The starting design is a minibinder of 79 residues that lays two helices against a largely helical face of its target, an anti-sigma regulatory factor (a Ser/Thr protein kinase) from Micromonosporaceae. Every structure and change in binding described here is computed, and none has been measured.

Target sequence: MDAARDGDLSPRSEATAPLAVRFTATEITGLRHEVARLAAAHGLRDDRLDDFVFAVYEILTNAVRHGGGSGSLQLDHVGAELVCQVDDDGPGFAAGQLSAQSPLRTGGRGLQLVRELTDSLTIIPRTPGTSVEVRVSLAAVL

Starting design: MEITDEELDRRFLRAAIALMRARPEMAPGVLEQLASLTGEFGPLKISLDDGKEEFDLSKEEDFERFEEYMREERRRRLQ

Here is the predicted structure of the unmutated complex.
């Protein structure tokens, strides 16, 4: 191994460590707080921080209301983006149902809010469950 | 950053109000989210319009008055 040991430079600080947790309805408020702290630690500020937190909370609320009441959240940076993925434990979309009845897939108030407040929203059906991923750029703050 | 949970709740509320003012079409969805939080705040007082409107969102009557205030503001901004 050459001088590339610098690739293991300093460990990430506790403030920017990845977040990976499971949740139920009783945890989503506390998780909103953790997301806010972690996003701020990554350098999101003011409106961008607030928008991201609001979008993630909407996704958590939808997982609880429509996704079986529980799920998992992962939050970390990937390159110059902060990426949050929420996987619900619900029944998921049936094959061929993605376009029809899901509040997460179409222009419900919650999905419009998430689309407007983040740089990217991706909804991935699973069997079972649904994955919702949002991204925001960190380039302006890095 | 040692932001308390209470300070984060206040920040979330202020940001939600600012969002509803900047994007009035989003107000119904934002109000629905805020309603899910009313039982989890301690005394949470907000002052709008330079103190002309004051609400304690831990109180059900004040939250209802706050919702109507924001709906009226949305209506005015969307005329």
């Amino acid at each position: 191994m050459d001088a590339a040991r610098d690739g293991d430079l300093s460990p990430r600080s506790e403030a920017t460590a990845p977040l990976a947790v499971r949740f139920t309805a009783t945890e989503i408020t506390g998780l909103r707080h953790e997301v806010a702290r972690l996003a701020a630690a990554h350098g999101l500020r003011d409106d961008r921080l607030d928008d991201f937190v609001f979008a993630v909370y909407e996704i958590l609320t939808n997982a609880v209301r429509h996704g079986g009441g529980s799920g998992s959240l992962q939050l970390d940076h990937v390159g110059a983006e902060l990426v949050c993925q929420v996987d619900d434990d619900g029944p998921g979309f049936a094959a061929g149902q993605l376009s029809a009845q899901s509040p997460l897939r179409t222009g419900g108030r919650g999905l419009q809010l998430v689309r407007e407040l983040t740089d990217s929203l991706t909804i991935i059906p699973r069997t079972p469950g649904t994955s919702v991923e949002v991204r925001v750029s960190l380039a302006a703050v890095l | 950053m040692e932001i308390t949970d209470e300070e984060l709740d206040r920040r979330f509320l202020r940001a939600a109000i600012a969002l509803m003012r900047a994007r009035p079409e989003m107000a119904p969805g934002v109000l629905e989210q805020l309603a899910s939080l009313t039982g989890e705040f301690g005394p949470l007082k907000i002052s709008l319009d330079d103190g002309k409107e004051e609400f304690d969102l831990s109180k059900e009557e004040d939250f209802e008055r706050f919702e109507e205030y924001m709906r009226e503001e949305r209506r005015r901004r969307l005329q």

On the binder's first helix, Phe12 rests against the target's Arg32, Val53 and Phe54, while Asp5, Asp9 and Arg11 form salt bridges with the target's Arg37, Arg32 and Asp50. The second helix runs past the target's Leu113, Arg109, Phe54 and Tyr57. Each trial is compared with the reference, the best design up to that point. Replaced residues always belong to the binder.

Trial 1. Is a variant with Leu19 to Ala, Arg23 to Lys and Glu40 to Pro predicted to bind more tightly or more loosely? Leu19 lies against the target's Leu117, Arg23 pairs with its Glu116, and Glu40 hydrogen-bonds to its Thr29.

Result: Far more loosely, and the model finds no reliable placement. Alanine offers less hydrophobic surface, lysine has a shorter reach, and proline constrains the loop. Any of these could contribute.

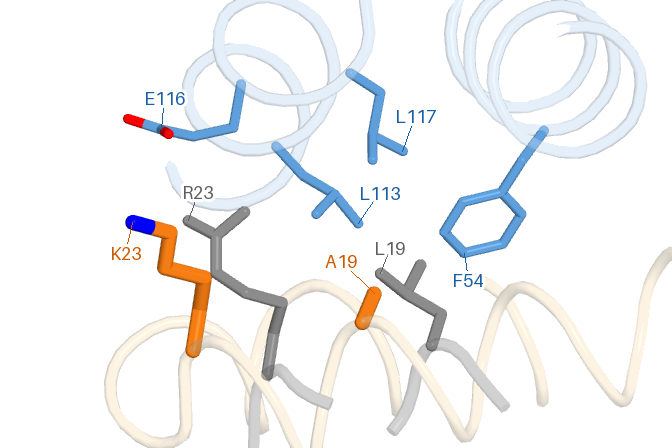
Leu19 to Ala and Arg23 to Lys near the target's Leu113, Glu116 and Leu117, with old side chains gray, new ones orange and target residues blue. These views use one predicted model apiece and draw its polar contacts as dashes; a bond that most other predictions lack is treated as absent in the text.

Trial 2. What do Asp5 to His and Ser36 to Leu do to predicted binding strength? Asp5 touches the target's His33 and pairs with its Arg37, and Ser36 hydrogen-bonds to its Tyr57.

Result: It decreases. His5 still touches the target's His33, but the salt bridge is gone, as is the contact between the binder's Leu8 and the target's Arg37. Leu36 trades its hydrogen bond for packing on the target's Thr61 and Arg65, which probably does not repay the polar losses.

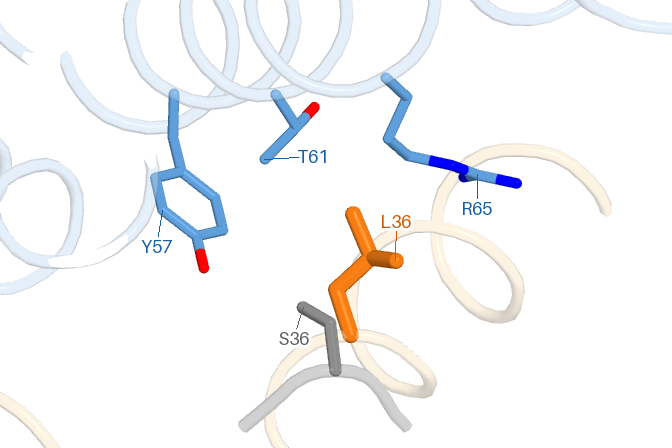
Ser36 to Leu beside the target's Tyr57, Thr61 and Arg65.

Trial 3. Do Met1 to Arg, Leu8 to Phe and Leu19 to Tyr bring a predicted gain in affinity? Met1 grazes the target's Ala40, Leu8 sits on its His33 and Arg37, and Leu19 meets its Leu117.

Result: No, computed affinity falls. The binder adopts a different pose, in which none of the new residues holds a steady contact. The aromatic rings may be too bulky for the leucine sites.

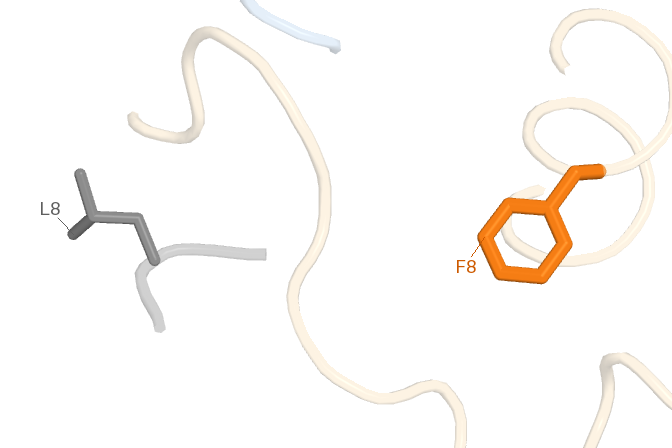
Leu8 to Phe, with the designs superimposed and no target residue near enough to draw.

Trial 4. Do Leu8 to Asn, Gln33 to Arg and Leu37 to Lys tighten or loosen modelled binding? Leu8 touches the target's His33 and Arg37. The binder's Gln33 contacts the target's Phe54, Tyr57 and Glu58, hydrogen-bonding to the last, and Leu37 leans on that same tyrosine.

Result: They loosen it greatly, leaving no trustworthy pose. Arginine might seem a natural partner for the target's Glu58, but it may not fit where glutamine does. The three effects cannot be separated.

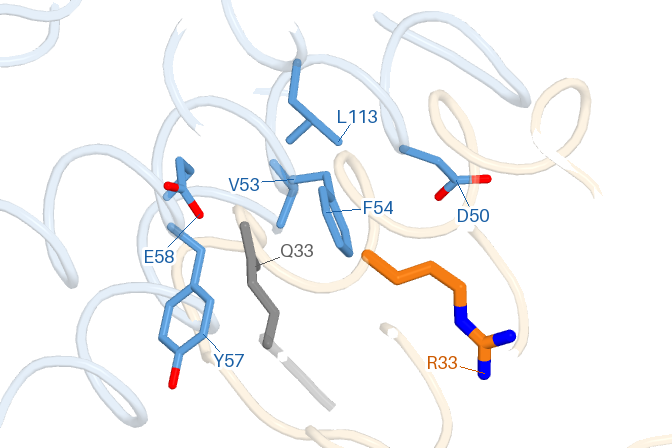
Gln33 to Arg, overlaid on the reference pose near the target's Phe54, Tyr57 and Glu58.

Trial 5. How does predicted binding respond to Leu8 to Glu and Glu32 to Gln? Leu8 rests on the target's His33 and Arg37, and Glu32 forms a salt bridge with its Arg109.

Result: It is about the same. Glu8 lies against the target's Arg32, His33 and Ala36 and pairs with that arginine, while Gln32 only brushes the target's Arg109. One salt bridge gained may offset one lost.

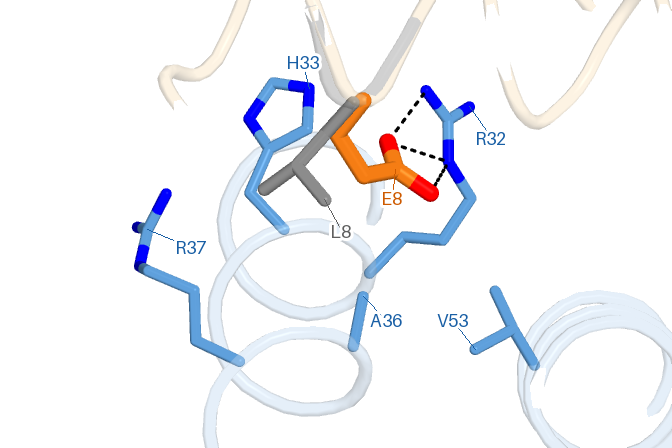
Leu8 to Glu among the target's Arg32, His33, Ala36 and Arg37.

Trial 6. Is Asp5 to Ile with Glu32 to Asp expected to improve affinity? The original residues pair with the target's Arg37 and Arg109, respectively.

Result: No, predicted affinity drops sharply and the placement becomes uncertain. Isoleucine cannot form a salt bridge, and aspartate has less reach than glutamate. Since the bridge at binder position 32 was given up in trial 5 without net cost, suspicion leans toward position 5.

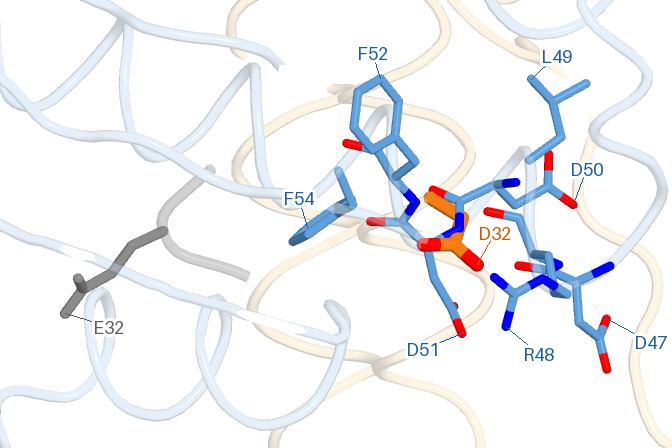
Glu32 to Asp, overlaid on the reference pose, with the target's Leu49, Asp50 and Phe54 among the residues drawn.

Trial 7. Is the predicted grip tighter or looser with Phe12 to Ile, Ala16 to Gly and Leu19 to Phe? Phe12 contacts the target's Arg32, Val53 and Phe54, Ala16 also meets that phenylalanine, and Leu19 touches the target's Leu117.

Result: Much looser, with no dependable pose. Three hydrophobic contacts are reshaped at once, and glycine tends to destabilize helices, so the first helix may no longer match the target's surface.

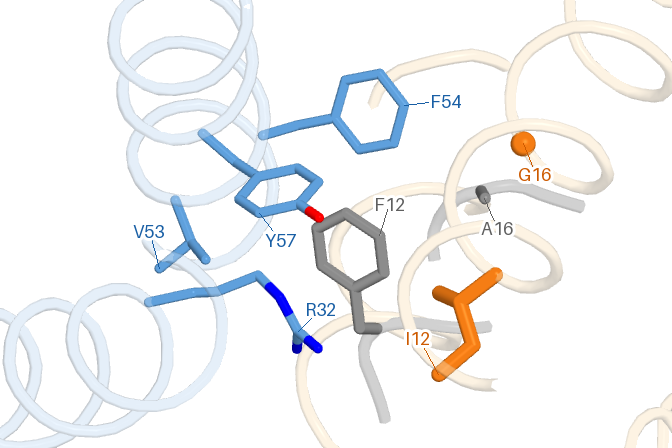
Phe12 to Ile and Ala16 to Gly, overlaid on the reference pose by the target's Arg32, Val53, Phe54 and Tyr57.

Trial 8. What is the computed effect of Pro28 to Tyr, Val30 to Phe and Leu37 to Glu? The original residues lie against the target's Arg109, Phe54 and Tyr57, in that order.

Result: Predicted binding strength decreases greatly, and the model cannot settle on a complex. Crowding by the new rings is plausible, as is a cost for putting a charge against the tyrosine.

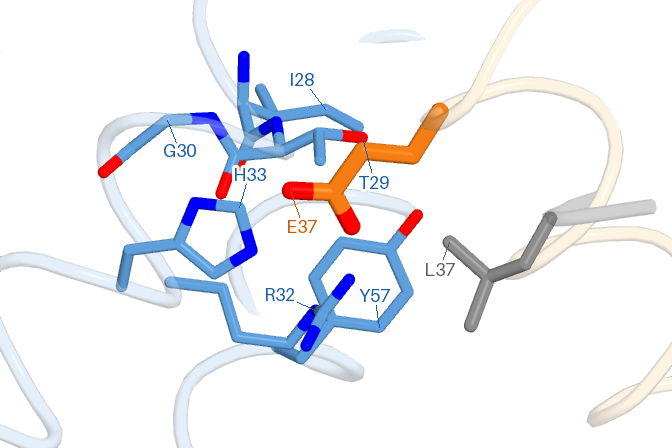
Leu37 to Glu, overlaid on the reference pose near the target's Thr29, Arg32, His33 and Tyr57.

Trial 9. Do Asp5 to Pro and Tyr69 to Leu raise predicted affinity? Asp5 engages the target's His33 and Arg37, while Tyr69, on the third helix, has no lasting target contact.

Result: No, they reduce it. The pose changes, and neither new residue keeps hold of the target. Loss of the aspartate's salt bridge is again a candidate, although replacing Tyr69 could disturb the binder's own fold.

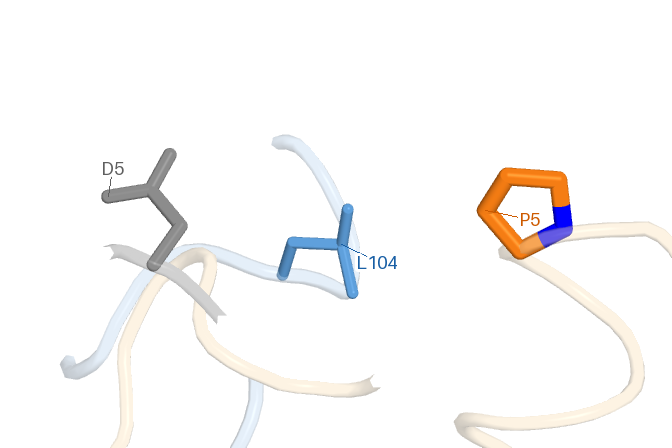
Asp5 to Pro, with the designs superimposed and the target's Leu104 drawn.

Trial 10. Is a variant with Phe12 to Trp and Ser36 to Glu modelled as tighter or looser? Phe12 sits against the target's Arg32, Val53 and Phe54, and Ser36 hydrogen-bonds to its Tyr57.

Result: Far looser, without a credible pose. Tryptophan may overfill the phenylalanine site, and the new glutamate may be repelled by the target's Glu58.

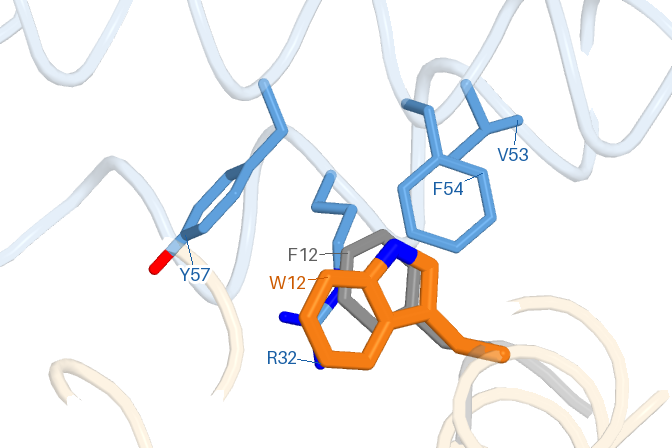
Phe12 to Trp beside the target's Arg32, Val53, Phe54 and Tyr57.

Trial 11. How do Met26 to Leu and Glu40 to Ser affect predicted binding strength? Met26 lies on the target's Leu113 and Glu116, and Glu40 touches and hydrogen-bonds to its Thr29.

Result: It increases, and this variant becomes the reference. Leu26 keeps methionine's contacts and adds the target's Gln112, while Ser40 only skims the threonine. The binder's Leu19 gains contact with the target's Phe54, and its Gln33 loses packing on the target's Glu58. The less flexible leucine may seat better, but neither replacement is tested alone.

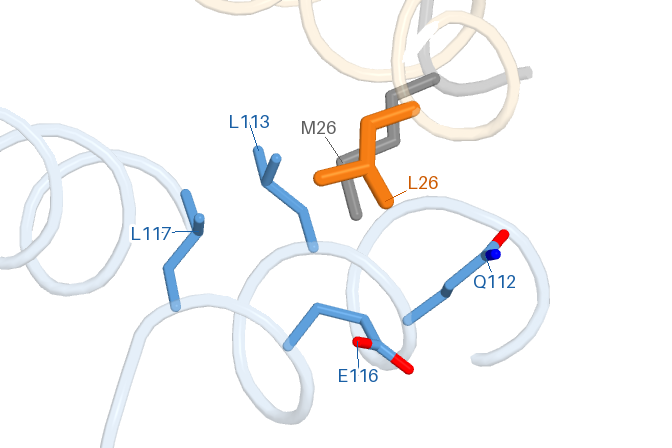
Met26 to Leu beside the target's Gln112, Leu113, Glu116 and Leu117.

Trial 12. Is there a predicted affinity gain from Pro28 to Glu, Ser36 to Arg and Leu37 to Gln? In the reference, Pro28 touches the target's Arg109, Ser36 just brushes its Tyr57 and Arg65, and Leu37 rests on its Arg32 and Tyr57.

Result: Yes, computed affinity improves, and all three are carried into the new reference. Arg36 forms a salt bridge with the target's Glu58 and packs on its Thr61 and Arg65, despite the latter's like charge. Glu28 and Gln37 stay against the target's Arg109 and Tyr57, respectively.

Elsewhere, the binder's Phe12 reaches the target's Tyr57 and its Val30 meets the target's Phe54. The binder's Ala15 and Leu19 leave that phenylalanine, and Arg11 loses a hydrogen bond to the backbone of the target's Asp46. The new salt bridge, which neither leucine nor glutamate could supply at position 36, is a plausible but unproven source of the gain.

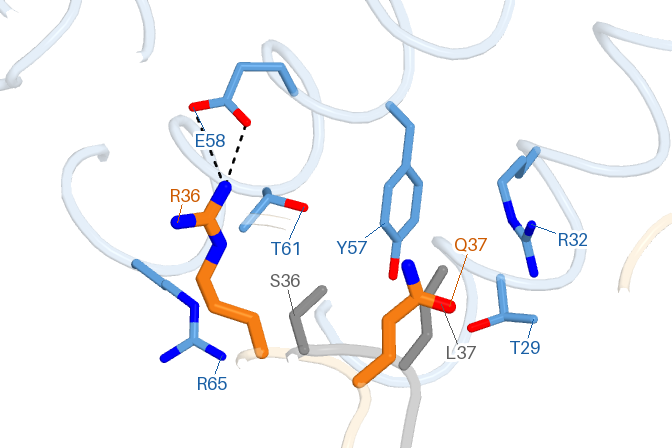
Ser36 to Arg and Leu37 to Gln near the target's Arg32, Tyr57, Glu58, Thr61 and Arg65.

Trial 13. Do Ala15 to Ile and Ala16 to Pro make for tighter or looser predicted binding? These alanines sit against the target's Asp50 and Phe54, respectively.

Result: Much looser. The binder shifts, both positions lose steady contact, and its Arg36 comes off the target's Arg65. Proline probably disrupts the helix, and isoleucine may need more room than is available.

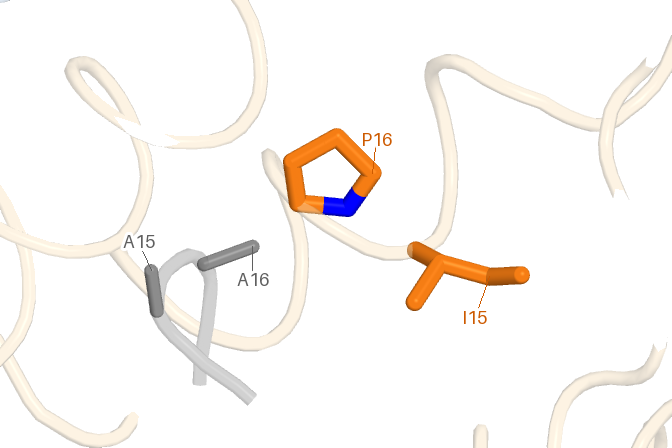
Ala15 to Ile and Ala16 to Pro, with the designs superimposed and no target residue near enough to draw.

Trial 14. What impact do Ile3 to Val and Glu25 to Asp have on modelled binding? Ile3 hydrogen-bonds through its backbone to the target's Arg37, and Glu25 grazes its Gln112.

Result: Predicted strength is essentially unaffected, so the reference stays. Both contacts persist, as one might expect when neither depends much on side-chain length.

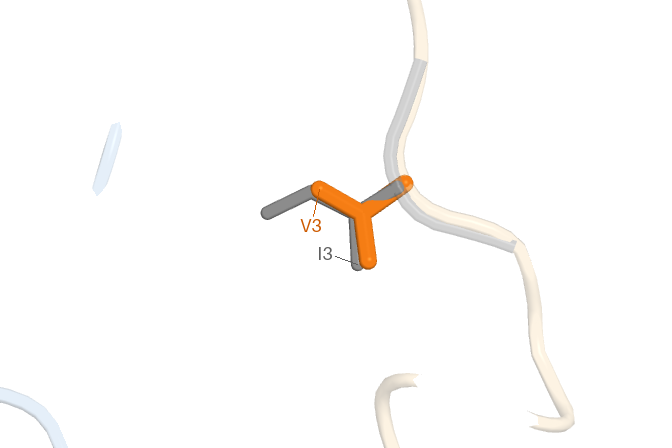
Ile3 to Val, with no target residue near enough to draw.

Trial 15. Do Phe12 to Val and Leu26 to Met improve computed affinity? Phe12 now contacts the target's Arg32, Val53, Phe54 and Tyr57, and Leu26 its Gln112, Leu113 and Glu116.

Result: No, they reduce it greatly. The pose shifts and both positions disengage. The binder's Leu19 also leaves the target's Leu117, and its Gln33 lets go of the target's Phe54 and Glu58. Methionine was accommodated in the starting design, so loss of the central ring is the likelier cause.

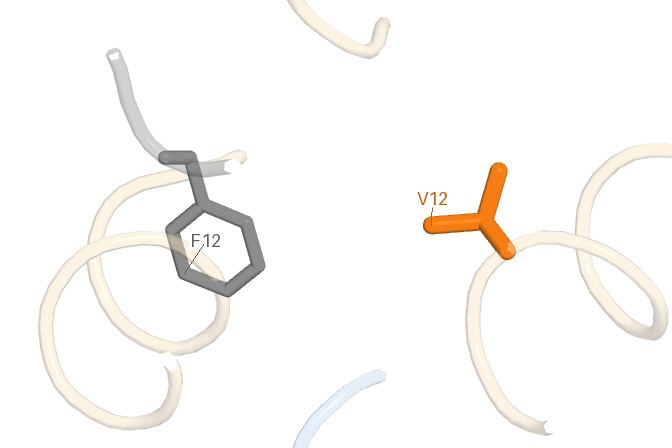
Phe12 to Val, with the designs superimposed and no target residue near enough to draw.

Trial 16. Is predicted binding tighter or looser with Ala16 to Phe, Gln33 to Leu and Gln37 to Val? Ala16 and Gln33 touch the target's Phe54, Gln33 hydrogen-bonds to that residue's backbone and to the target's Glu58, and Gln37 lies on the target's Tyr57.

Result: Far looser, and no convincing pose emerges. Leucine cannot make glutamine's side-chain hydrogen bonds, and a ring at position 16 may collide with the target. Added hydrophobicity does not guarantee a better fit.

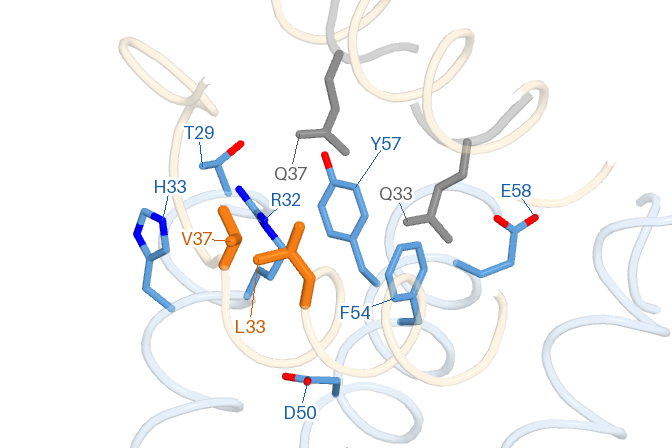
Gln33 to Leu and Gln37 to Val, overlaid on the reference pose near the target's Phe54, Tyr57 and Glu58.

Trial 17. What happens to predicted binding strength with Arg10 to Lys and Phe12 to Leu? Arg10 has no steady target contact, while Phe12 meets the target's Arg32, Val53, Phe54 and Tyr57.

Result: It falls steeply, and the placement is unreliable. The lysine is a mild change away from the contacts, so the likelier explanation is that leucine cannot reproduce the broad, flat face of phenylalanine.

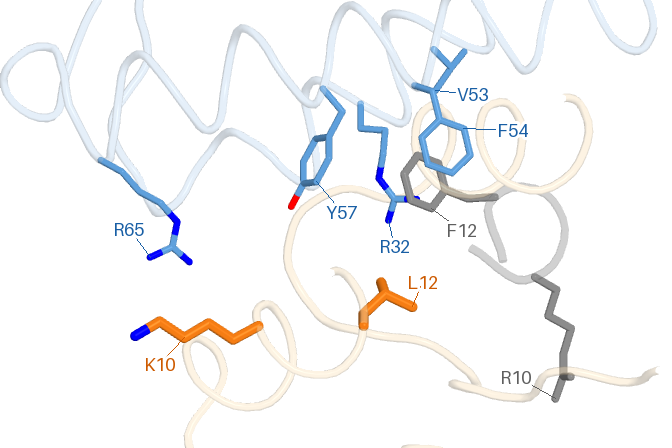
Arg10 to Lys and Phe12 to Leu, overlaid on the reference pose near the target's Arg32, Val53, Phe54 and Tyr57.

The best design overall comes from trial 12 and carries Met26 to Leu, Pro28 to Glu, Ser36 to Arg, Leu37 to Gln and Glu40 to Ser. It is predicted to bind far better than the starting design, with a confidently modelled interface.

Final design: MEITDEELDRRFLRAAIALMRARPELAEGVLEQLARQTGSFGPLKISLDDGKEEFDLSKEEDFERFEEYMREERRRRLQ

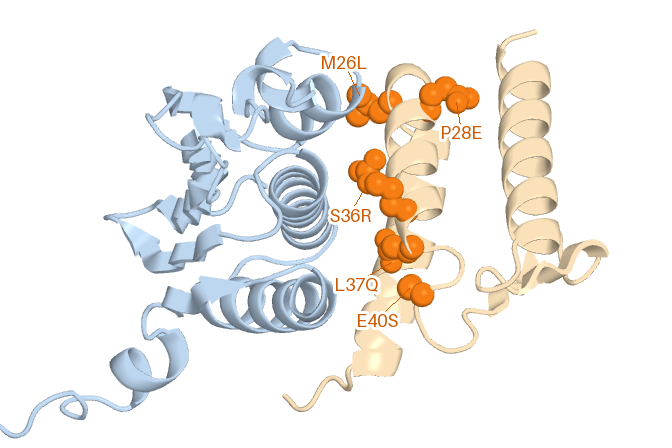
The whole final complex, with the target pale blue, the binder pale orange and side chains that differ from the start shown as orange spheres.

So what does this target want? With the caution that every trial changes several residues, the predictions favor phenylalanine at binder position 12, against the target's Arg32, Val53, Phe54 and Tyr57. Around it they favor small alanines at 15 and 16, valine at 30, and leucines at 19 and 26 for the patch around the target's Leu113 and Leu117.

They also favor matched polar partners. The binder's Asp5, Asp9, Arg11 and Arg23 pair with the target's Arg37, Arg32, Asp50 and Glu116, respectively, and the binder's Gln33 and Arg36 both engage the target's Glu58. Glutamate at 28 and 32 suits the target's Arg109, and leucine or glutamine at 37 can lie against its Tyr57. Binder positions 3, 8, 25 and 40 allow some variation.

The predictions argue against resizing Phe12, giving up the charge of Asp5 or the hydrogen bonds of Gln33, putting proline or glycine in the middle of the first helix, and crowding positions 16, 19 or 30 with aromatic rings.